# Worked Questions on a Minibinder for Nucleoside Diphosphate Kinase

The target is nucleoside diphosphate kinase from an unclassified Elusimicrobiota bacterium.

Target sequence: MKQRTCILIKPDGIEKKVIGQILTRFEDQGFQLLGIKMVPANQEKLENFYSEHKGKTFYDHFLNFMLSGPIVATVWEGEDIILRSRQIIGATNSKEAEIGSLRNLYGTDNRKNLVHGSDSSISAEREIKIMFHESELCLNRDCALGLNEPSQTKVP

Starting binder, the first baseline: MPSVAEIVGEPDDAEMATWALYEIFIQAARRKRGGEDAGKTTEDYFREADGMTNDEILAFIEEQVSDPEDREALRELRELLQ

The two are predicted to dock like this:
């Protein structure tokens, strides 16, 4: 099943300078990158992203970590990408992540665990909508709509 | 002070399960070690947990939890942490 997922590179991943290594792993699986941007720390956006956990006692500590630096937000498409991307990422605790997974290679621990990956298609679509405007996504190889838009080149 | 079951709530992703686990760890450590831990901050406990596996953290917590509802919540939490 062709799905989309939202992958965030967390502040620890940017600090370690492994953005390229992370992107390469998803491209090597044949996944299609649909959008990518670096996002400065933004409390409102992250509170929205994680809004269902607002009010839990650990919530402020979690947000402080995610606000400690910029993040890189990405959107990918591929077959069974939710499950496959989470396998690439590895277990949540980097100290226990499968050999060869991103968290095994580049993560540090339970909190500094490099990346976020959507846990379902429903979550992915919600997360994508929070992080990206639809105009920032390239939904196919022909995402050059400006000069060749049908309405501007309306030829009978 | 919330119970273990209340902190776990309805966990639906592994990332939030990690942070719930850490909060439960702090409660358990403070309860067990009391004055020995005087002056330790939340971050000090987080750093302690960062050096442990999830199984080690859960084992420490489970030594101190007998309530069946709390133990069921811990079992659910363990499943999510995978």
């Amino acid at each position: 099943m062709k799905q989309r997922t939202c992958i965030l590179i967390k502040p620890d991943g940017i600090e370690k300078k492994v953005i390229g290594q992370i992107l390469t792993r998803f491209e090597d699986q044949g996944f299609q990158l649909l959008g990518i941007k670096m996002v400065p720390a933004n409390q409102e956006k992250l509170e929205n992203f994680y809004s269902e956990h607002k009010g839990k006692t650990f919530y402020d500590h979690f947000l402080n970590f995610m606000l400690s630096g910029p993040i890189v937000a990405t959107v990918w498409e591929g077959e069974d990408i939710i499950l496959r991307s989470r396998q690439i990422i590895g277990a949540t605790n980097s100290k226990e992540a499968e050999i060869g997974s991103l968290r095994n290679l580049y993560g540090t621990d339970n909190r500094k665990n490099l990346v976020h990956g959507s846990d379902s298609s429903i979550s992915a679509e919600r997360e994508i909508k929070i992080m990206f405007h639809e105009s920032e996504l390239c939904l196919n190889r022909d995402c050059a709509l400006g000069l060749n838009e049908p309405s501007q080149t309306k030829v009978p | 002070m919330p119970s273990v079951a209340e902190i776990v709530g309805e966990p639906d992703d592994a990332e939030m399960a990690t942070w719930a686990l850490y909060e439960i760890f702090i409660q358990a450590a403070r309860r067990k070690r009391g004055g020995e831990d005087a002056g330790k901050t939340t971050e000090d406990y987080f750093r302690e947990a960062d050096g442990m596996t999830n199984d080690e953290i859960l084992a420490f917590i489970e030594e101190q939890v007998s309530d069946p509802e709390d133990r069921e919540a811990l079992r659910e939490l363990r499943e999510l942490l995978q």

The structures and outcomes below are all computed by a prediction model, not measured, and real binding may differ.

## Helix 2 and helix 3 across the aromatic patch

Q: True or false: the W19I, D50E variant is predicted to bind the target less tightly than the baseline does. In the baseline, binder W19 on helix 2 lies against the target's F58, H61, F62, F65 and R111. Binder D50 on helix 3 forms a salt bridge with the target's R111 and also sits near D109, which carries the same charge.

A: True; the predicted loss is large. The pair is dropped, and the starting design remains the baseline. The model gives no settled placement for the variant, so its new contacts can't be read. A likely reason is that isoleucine lacks the broad aromatic surface that tryptophan offers to F58, F62 and F65. D50E keeps the charge, but this trial can't separate its effect from that of W19I.

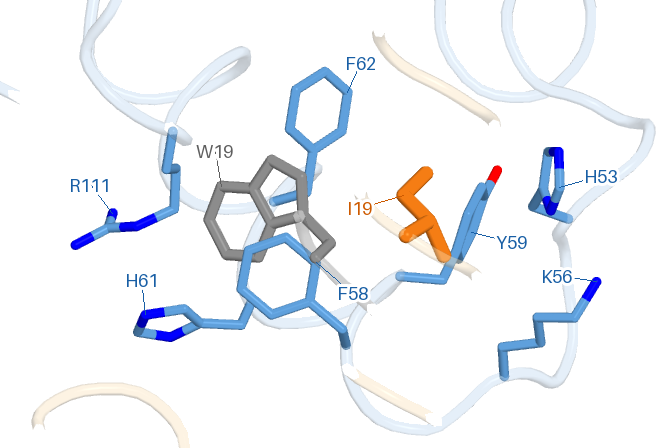
Close-up of W19I, with the old side chain in gray, the new one in orange and target residues including F58, H61, F62 and R111 in blue. Dashes in these pictures mark polar contacts in a single prediction; the discussion ignores those that don't recur across predictions.

Q: Does the pair W19V, Y22S disrupt the binder's predicted association with the target? W19 holds the aromatic patch described above. One helical turn along, binder Y22 rests on the target's N110 and R111.

A: Yes, association is predicted to be strongly disrupted, and the baseline is unchanged. Again no reliable arrangement emerges. Both mutations replace a large aromatic ring with a small side chain, so the probable cause is lost contact area, though the pair doesn't show which mutation costs more.

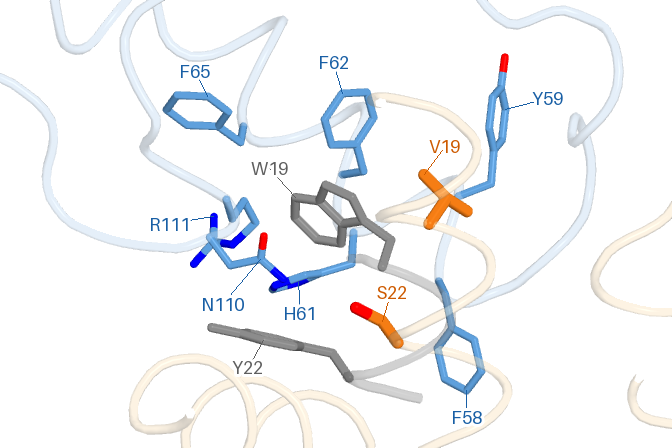
Close-up of W19V and Y22S beside the target's F58, H61, F62, F65, N110 and R111.

Q: How does the pair A14T, F46Q change predicted affinity for the target? Binder A14 on helix 2 has only slight contact with the target's R86 and T92. Binder F46 on helix 3 covers the target's H61 and R111.

A: It probably lowers it, by a plain margin rather than a large one. The baseline stays put. The variant has no dependable modelled pose, so the contacts don't explain the result. One inference is that glutamine, polar and without a ring, is a poorer partner for H61 than phenylalanine is.

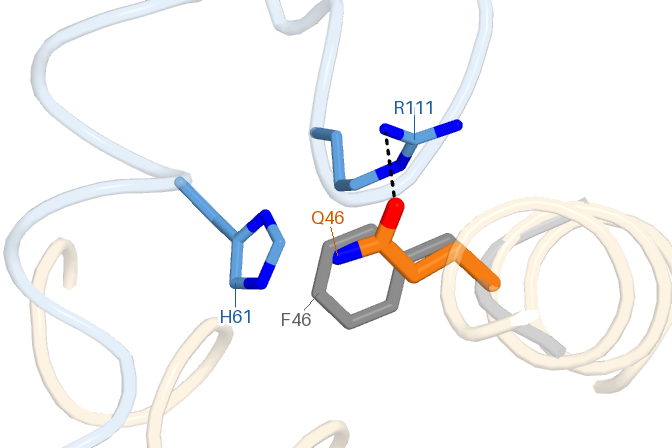
Close-up of F46Q beside the target's H61 and R111.

## The start of helix 4

Q: Put simply: after the N54I and Q82R mutations, does predicted binding to the target go down? Binder N54, at the start of helix 4, hydrogen-bonds to the target's N93 and N110, lies against E96, and makes a backbone hydrogen bond to E96. Binder Q82, at the chain's end, has no steady contact with the target.

A: No, it is predicted to go up, and by a large margin. Both mutations are carried forward into the new baseline. I54 now lies against the target's N93 and N110, while its links to E96 are gone. Nearby, Y22 gains a hydrogen bond to N110, and so does the backbone of M52. Perhaps a greasy side chain suits this spot because, unlike asparagine, it has no polar group that must give up water on binding. R82 still touches nothing steadily, so any contribution from it is unexplained.

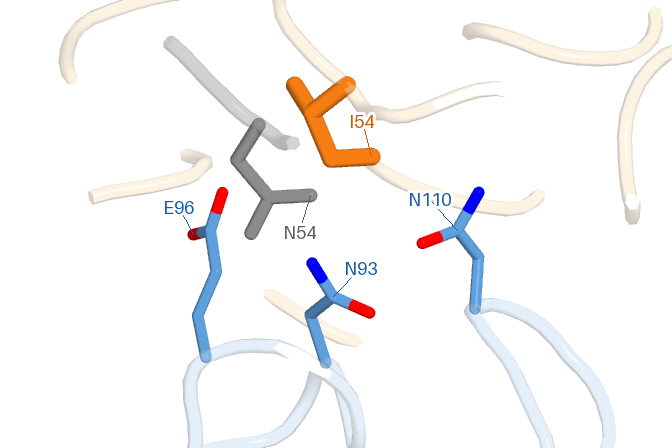
Close-up of N54I beside the target's N93, E96 and N110.

## The N-terminal loop and helix 1

Q: Quick sanity check on P11A with A28V: predicted gain, loss or wash? Binder P11, in the loop before helix 2, leans on the target's F58. Binder A28, farther along helix 2, has no steady contact with the target.

A: A gain, of plain size, according to the prediction. Both mutations join the baseline, alongside N54I and Q82R. A11 itself keeps only a trace of contact with F58, but its neighbors do more: E10 now lies against F58, E15 against F62, and D12 forms a salt bridge with the target's K56. E23 loses its contact with F58. Losing the bulk and rigidity of proline may let this loop settle closer, but that is a guess, and V28 still touches nothing steadily.

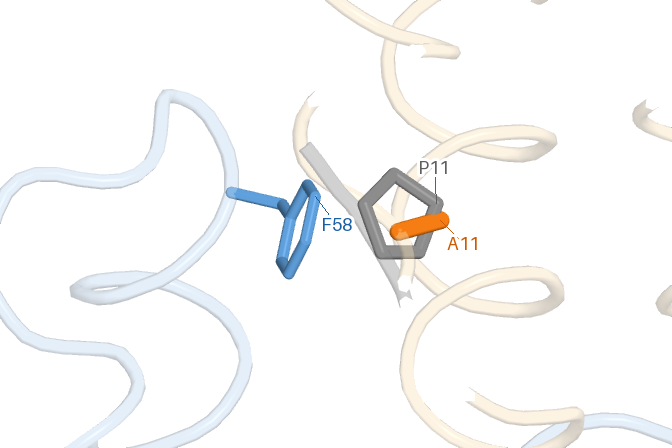
Close-up of P11A beside the target's F58.

Q: True or false: the E10R, E15N variant is predicted to bind the target less tightly than the baseline does. Binder E10 on helix 1 hydrogen-bonds to T57, through both that residue's side chain and its backbone. It also makes a backbone hydrogen bond to K56 and lies against K56, T57 and F58. Binder E15 on helix 2 forms a salt bridge with the target's K10, hydrogen-bonds to N113, and touches F62 and T92.

A: True, and the predicted drop is large; the baseline keeps both glutamates. No trustworthy pose is available for the new side chains. Charge offers a plausible reason: R10 would bring a positive charge near the target's K56, and N15 has no negative charge to offer K10.

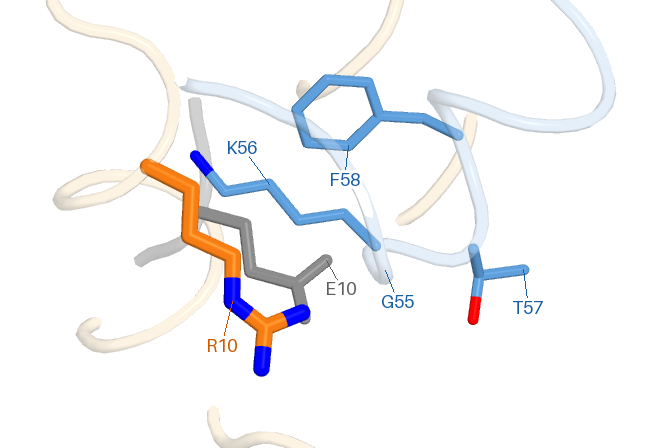
Close-up of E10R beside the target's G55, K56, T57 and F58.

Q: Does the pair I7H, F46H disrupt the binder's predicted association with the target? Binder I7 on helix 1 touches the target's T57, and F46 still covers H61 and R111.

A: Yes, it is predicted to be badly disrupted, and the baseline stands. The local contacts look intact or even richer: H7 hydrogen-bonds to T57, and H46 adds a hydrogen bond to R111 while still touching H61 and R111. Elsewhere, E10 loses F58 and E15 loses F62. Histidine is more polar than either residue it replaces, which may weaken greasy packing, but the contacts alone don't account for so large a loss.

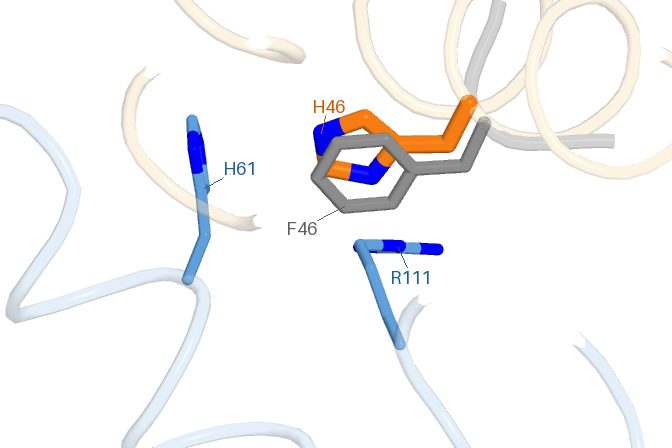
Close-up of F46H beside the target's H61 and R111.

## Helix 2 and the start of helix 4

Q: How does the pair A14D, I54N change predicted affinity for the target? Binder A14 now rests on the target's T92, and I54 rests on N110. The second mutation restores the residue that the starting design had at position 54.

A: It probably lowers it, by a large margin, so the baseline keeps A14 and I54. D14 gains a salt bridge with the target's R86 and a hydrogen bond to T92. N54 regains its hydrogen bonds to N93, N110 and E96, the last through its backbone, while Y22 loses its bond to N110. More polar contacts thus come with weaker predicted binding. The cost of stripping water from polar groups may outweigh what these bonds return.

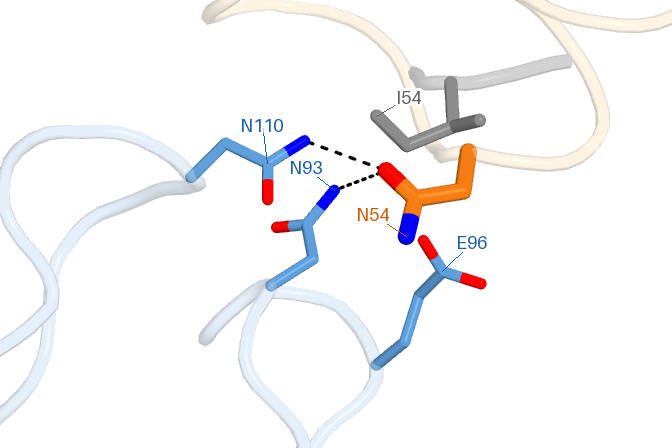
Close-up of I54N beside the target's N93, E96 and N110.

Q: Put simply: after T18M and F46Y, does predicted binding to the target go down? Binder T18 on helix 2 lies against the target's N110 and R111, and F46 against H61 and R111.

A: Yes, it is predicted to go down, by a plain amount, and the baseline is kept. M18 reaches N93 and N110 but leaves R111. Y46 keeps both of its old partners and adds a hydrogen bond to H61. At a distance, P2 loses T57, E10 loses F58, and I54 shifts from N110 to N93. The longer methionine may crowd its surroundings, though the pair leaves the blame unassigned.

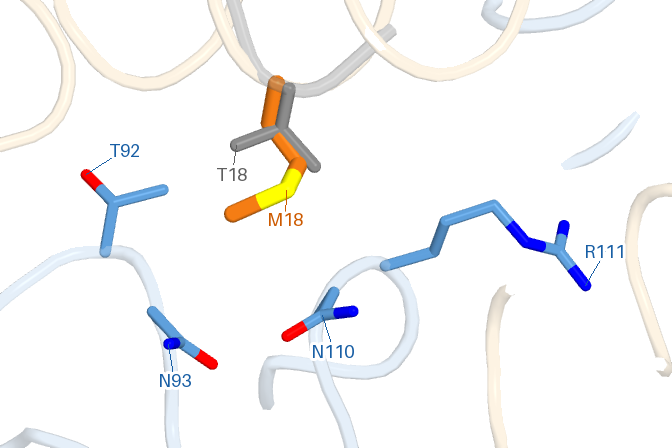
Close-up of T18M beside the target's T92, N93, N110 and R111.

Q: Quick sanity check on W19Y with E23T: predicted gain, loss or wash? W19 covers F58, H61, F62, F65 and R111. Binder E23, further along helix 2, rests on the target's T57 and hydrogen-bonds to H61.

A: A loss, and a large one by the prediction; the baseline doesn't move. Y19 keeps four of the five partners and gives up F65. T23 has only faint contact with T57, F58 and H61, and its hydrogen bond is gone. Tyrosine is aromatic but smaller than tryptophan, so it probably fills the patch less fully, while threonine is too short to replace the glutamate.

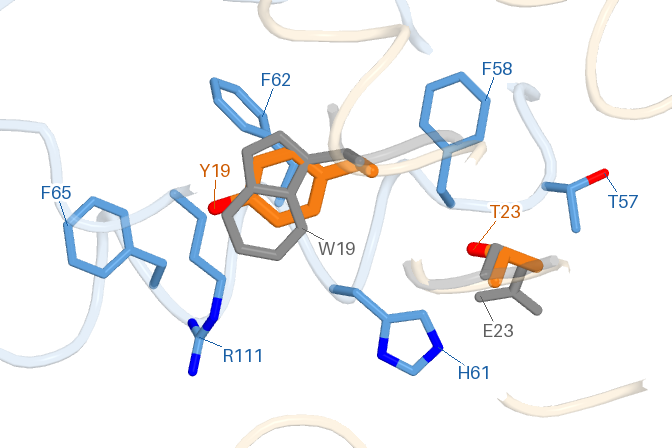
Close-up of W19Y and E23T beside the target's T57, F58, H61, F62, F65 and R111.

Q: True or false: the A14D, E23T variant is predicted to bind the target less tightly than the baseline does. A14 rests on the target's T92; E23 rests on T57 and hydrogen-bonds to H61.

A: True, by a plain margin, and the baseline is retained. D14 still touches T92 and now hydrogen-bonds to it. T23 again manages only faint contact with T57, F58 and H61, and binder T42 on helix 3 also lets go of H61. The weakened hold on H61 is the likelier reason, but A14D can't be cleared.

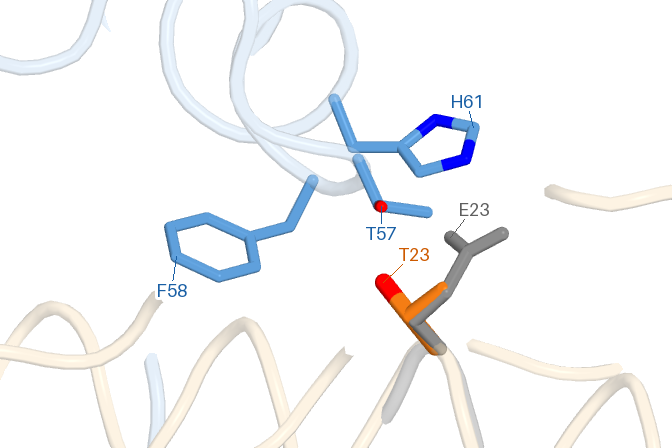
Close-up of E23T beside the target's T57, F58 and H61.

## Charged positions on helices 1 and 3, and the tryptophan

Q: Does the pair E10L, D50E disrupt the binder's predicted association with the target? E10 makes its hydrogen bonds to T57 and K56 and touches F58. D50 pairs with the target's R111 beside the like-charged D109.

A: Yes, a large disruption is predicted, and the baseline keeps E10 and D50. L10 retains the backbone hydrogen bond to K56 and its contact with K56 and F58, but loses every contact with T57. E50 keeps the salt bridge and adds a backbone hydrogen bond to K95. The likely reason is that leucine can't form the hydrogen bonds that the glutamate side chain makes to T57.

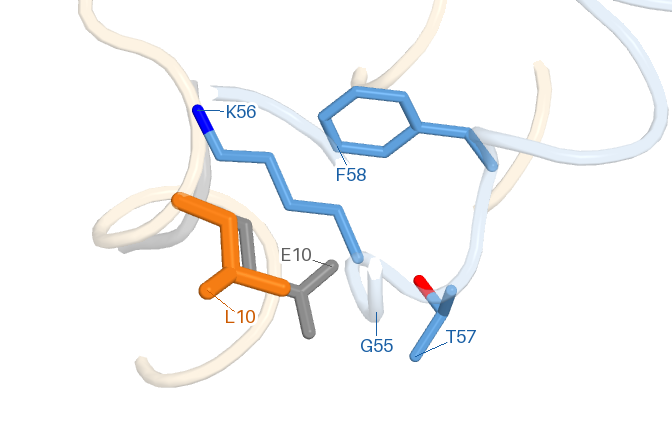
Close-up of E10L beside the target's G55, K56, T57 and F58.

Q: How does the pair D12E, W19L change predicted affinity for the target? Binder D12 forms a salt bridge with the target's K56 and sits near E52, a like charge. W19 spans the aromatic patch and R111.

A: It probably lowers it, and by a lot; the baseline is untouched. E12 keeps the salt bridge and no longer crowds E52. L19 holds only F58 and F62, losing H61, F65 and R111. Since the charged contact survives, the smaller, ringless leucine is the more likely cause.

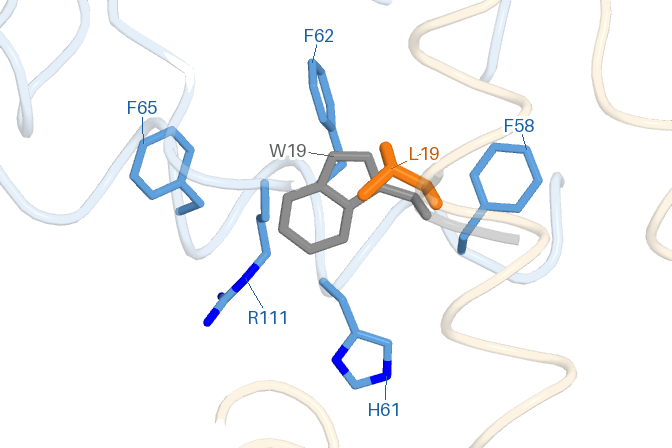
Close-up of W19L beside the target's F58, H61, F62, F65 and R111.

## The helix 2 face over N110 and R111

Q: Put simply: after T18N and Y22H, does predicted binding to the target go down? T18 lies against the target's N110 and R111. Y22 touches the same two residues and hydrogen-bonds to N110.

A: Yes, it is predicted to go down sharply, and the baseline remains. N18 gains a hydrogen bond to the backbone of N110 but loses R111. H22 still touches both residues, without the hydrogen bond. Histidine is a smaller ring than tyrosine, so it may cover this surface less well, though T18N could share the cost.

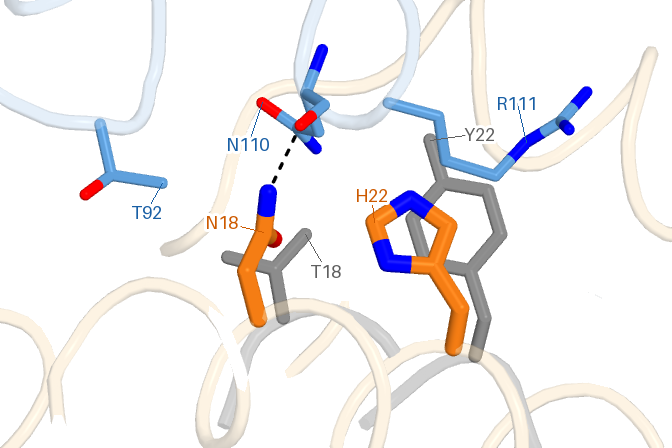
Close-up of T18N and Y22H beside the target's T92, N110 and R111.

Q: Quick sanity check on T18Q with Y22D: predicted gain, loss or wash? The same two binder residues change, starting from the same contacts with N110 and R111.

A: A loss, and again a large one in the prediction, leaving the baseline as it was. Q18 touches N110 only. D22 forms a new salt bridge with R111 but abandons N110, and both I54 and the backbone of M52 lose N110 too. The new charge pair apparently doesn't repay the missing aromatic ring.

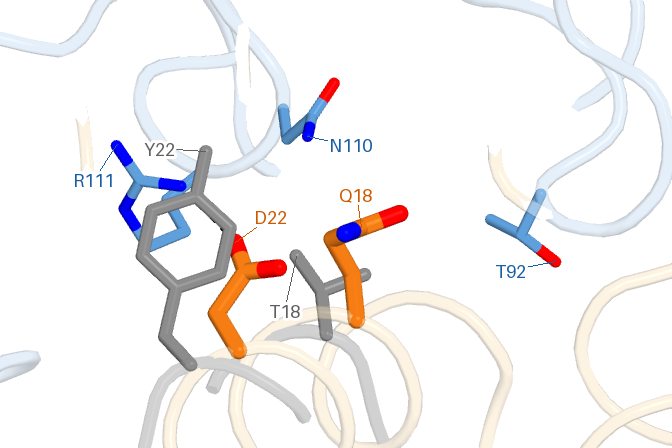
Close-up of T18Q and Y22D beside the target's T92, N110 and R111.

Q: True or false: the E15R, F46L variant is predicted to bind the target less tightly than the baseline does. E15 pairs with the target's K10, hydrogen-bonds to N113, and touches F62 and T92. F46 covers H61 and R111.

A: True, and much less tightly by the prediction; the baseline holds. R15 trades all of its old partners for one hydrogen bond to H116, and L46 keeps R111 but loses H61. Placing a positive side chain where K10 was being paired is a likely reason, with the loss of the F46 ring a possible second.

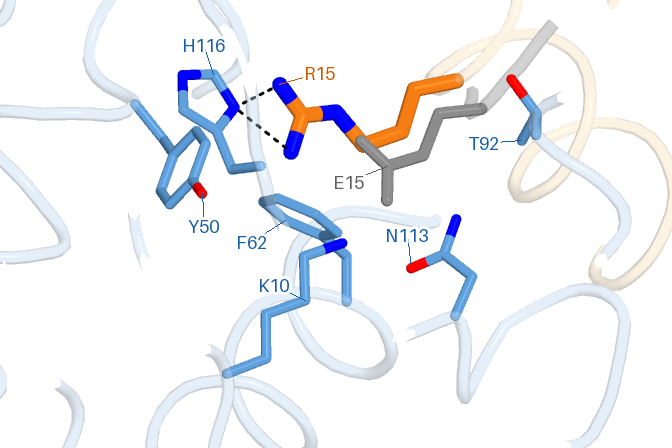
Close-up of E15R beside the target's K10, Y50, F62, T92, N113 and H116.

## Positions 20, 54, 18, 23 and 53

Q: Does the pair A20V, I54F disrupt the binder's predicted association with the target? Binder A20 on helix 2 touches the target's F58, and I54 rests on N110.

A: Yes, a plain disruption is predicted, and the baseline keeps A20 and I54. V20 still touches F58, and F54 reaches both N93 and N110. Farther off, P2 and I7 lose T57, and E10 loses F58. Extra bulk at either position might push the binder slightly out of place, but the local contacts don't show it.

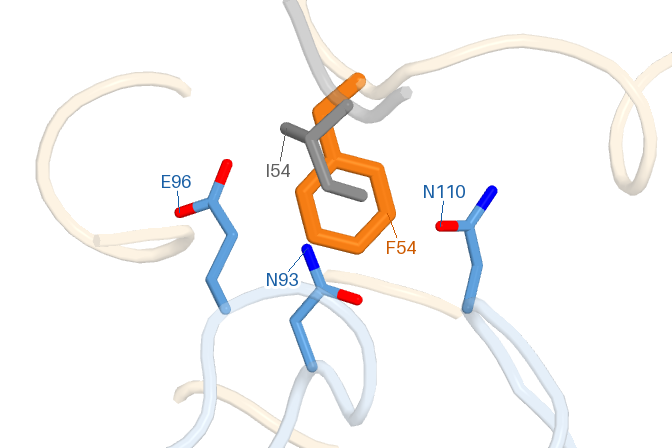
Close-up of I54F beside the target's N93, E96 and N110.

Q: How does the pair T18S, E23S change predicted affinity for the target? T18 lies against N110 and R111; E23 touches T57 and hydrogen-bonds to H61.

A: It probably lowers it, by a large margin, so the baseline carries on. S18 has only marginal contact with T92 and N110, and S23 only marginal contact with T57 and F58, with the bond to H61 gone. Serine is small, so the simplest inference is that both positions lose reach.

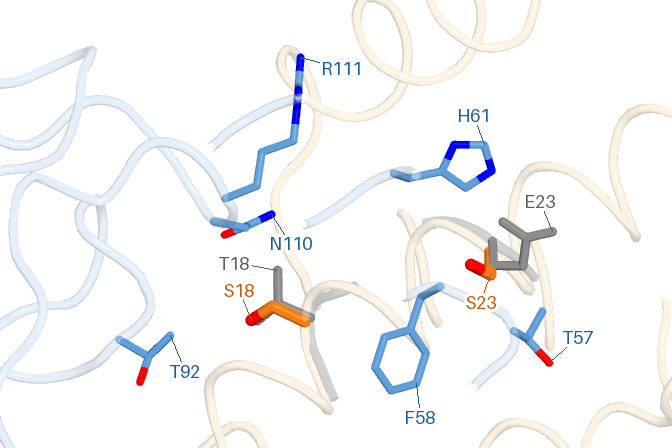
Close-up of T18S and E23S beside the target's T57, F58, H61, T92, N110 and R111.

Q: Put simply: after T53I and I54N, does predicted binding to the target go down? Binder T53, in the loop before helix 4, has slight contact with the target's N110, and I54 rests on that same residue.

A: Yes, a large drop is predicted, and the baseline is still the one carrying N54I, Q82R, P11A and A28V. The model finds no firm placement for this variant, so contacts can't explain the result. The return of a polar asparagine at position 54 may contribute, but T53I changes at the same time.

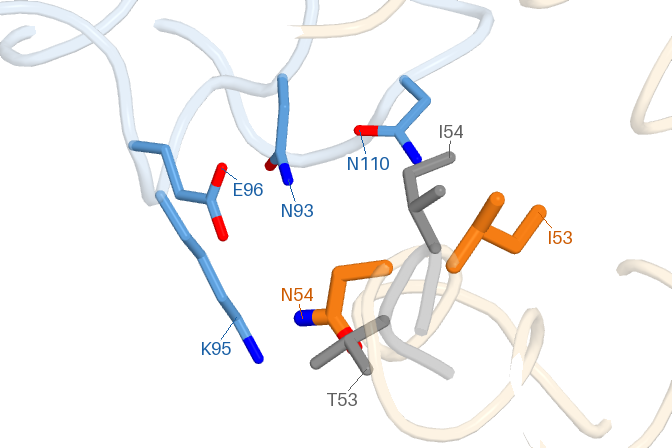
Close-up of T53I and I54N beside the target's N93, K95, E96 and N110.

## The final design and what this target wants

The best design overall is the starting binder with N54I, Q82R, P11A and A28V, and its predicted affinity is far above that of the start.

Final binder: MPSVAEIVGEADDAEMATWALYEIFIQVARRKRGGEDAGKTTEDYFREADGMTIDEILAFIEEQVSDPEDREALRELRELLR

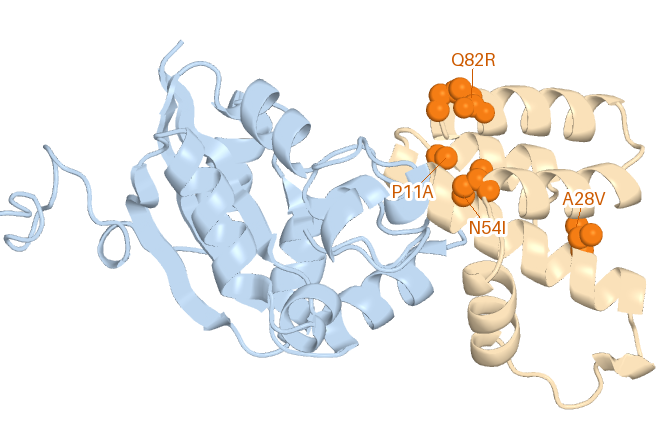
The whole final complex, with the target in pale blue, the binder in pale orange, and the side chains that differ from the start shown as orange spheres.

The predictions favor a large aromatic residue at the center of helix 2. W19 meets the target's F58, H61, F62, F65 and R111, and isoleucine, valine, tyrosine and leucine there all come with large predicted losses. Each came with a partner mutation, but the pattern is consistent. F46 on helix 3 seems to want its ring as well: glutamine, histidine, tyrosine and leucine all accompany losses, though never alone.

Negative charge is favored where the target is positive. E15 faces K10, D12 faces K56 and D50 faces R111. E10 adds hydrogen bonds to T57, and neither arginine nor leucine does well in its place. Avoid positive side chains at 10 and 15. Keeping the charge may not be enough, since D50E appears only in losing pairs.

Over N110 and R111, T18 and Y22 are best left alone on this evidence. Larger, smaller and more polar replacements at 18 all accompany losses, as do serine, histidine and aspartate at 22. E23 likewise looks better than threonine or serine, which lose its hydrogen bond to H61.

At position 54, a mid-sized greasy side chain is favored. Isoleucine arrives with a large predicted gain, while asparagine and phenylalanine both accompany losses. Here, more hydrogen bonds don't mean stronger predicted binding.

Some doubt remains. P11A and A28V help as a pair, and neither they nor Q82R have been tested singly. A14 and A20 appear to prefer staying small, but their replacements were always tried with another mutation.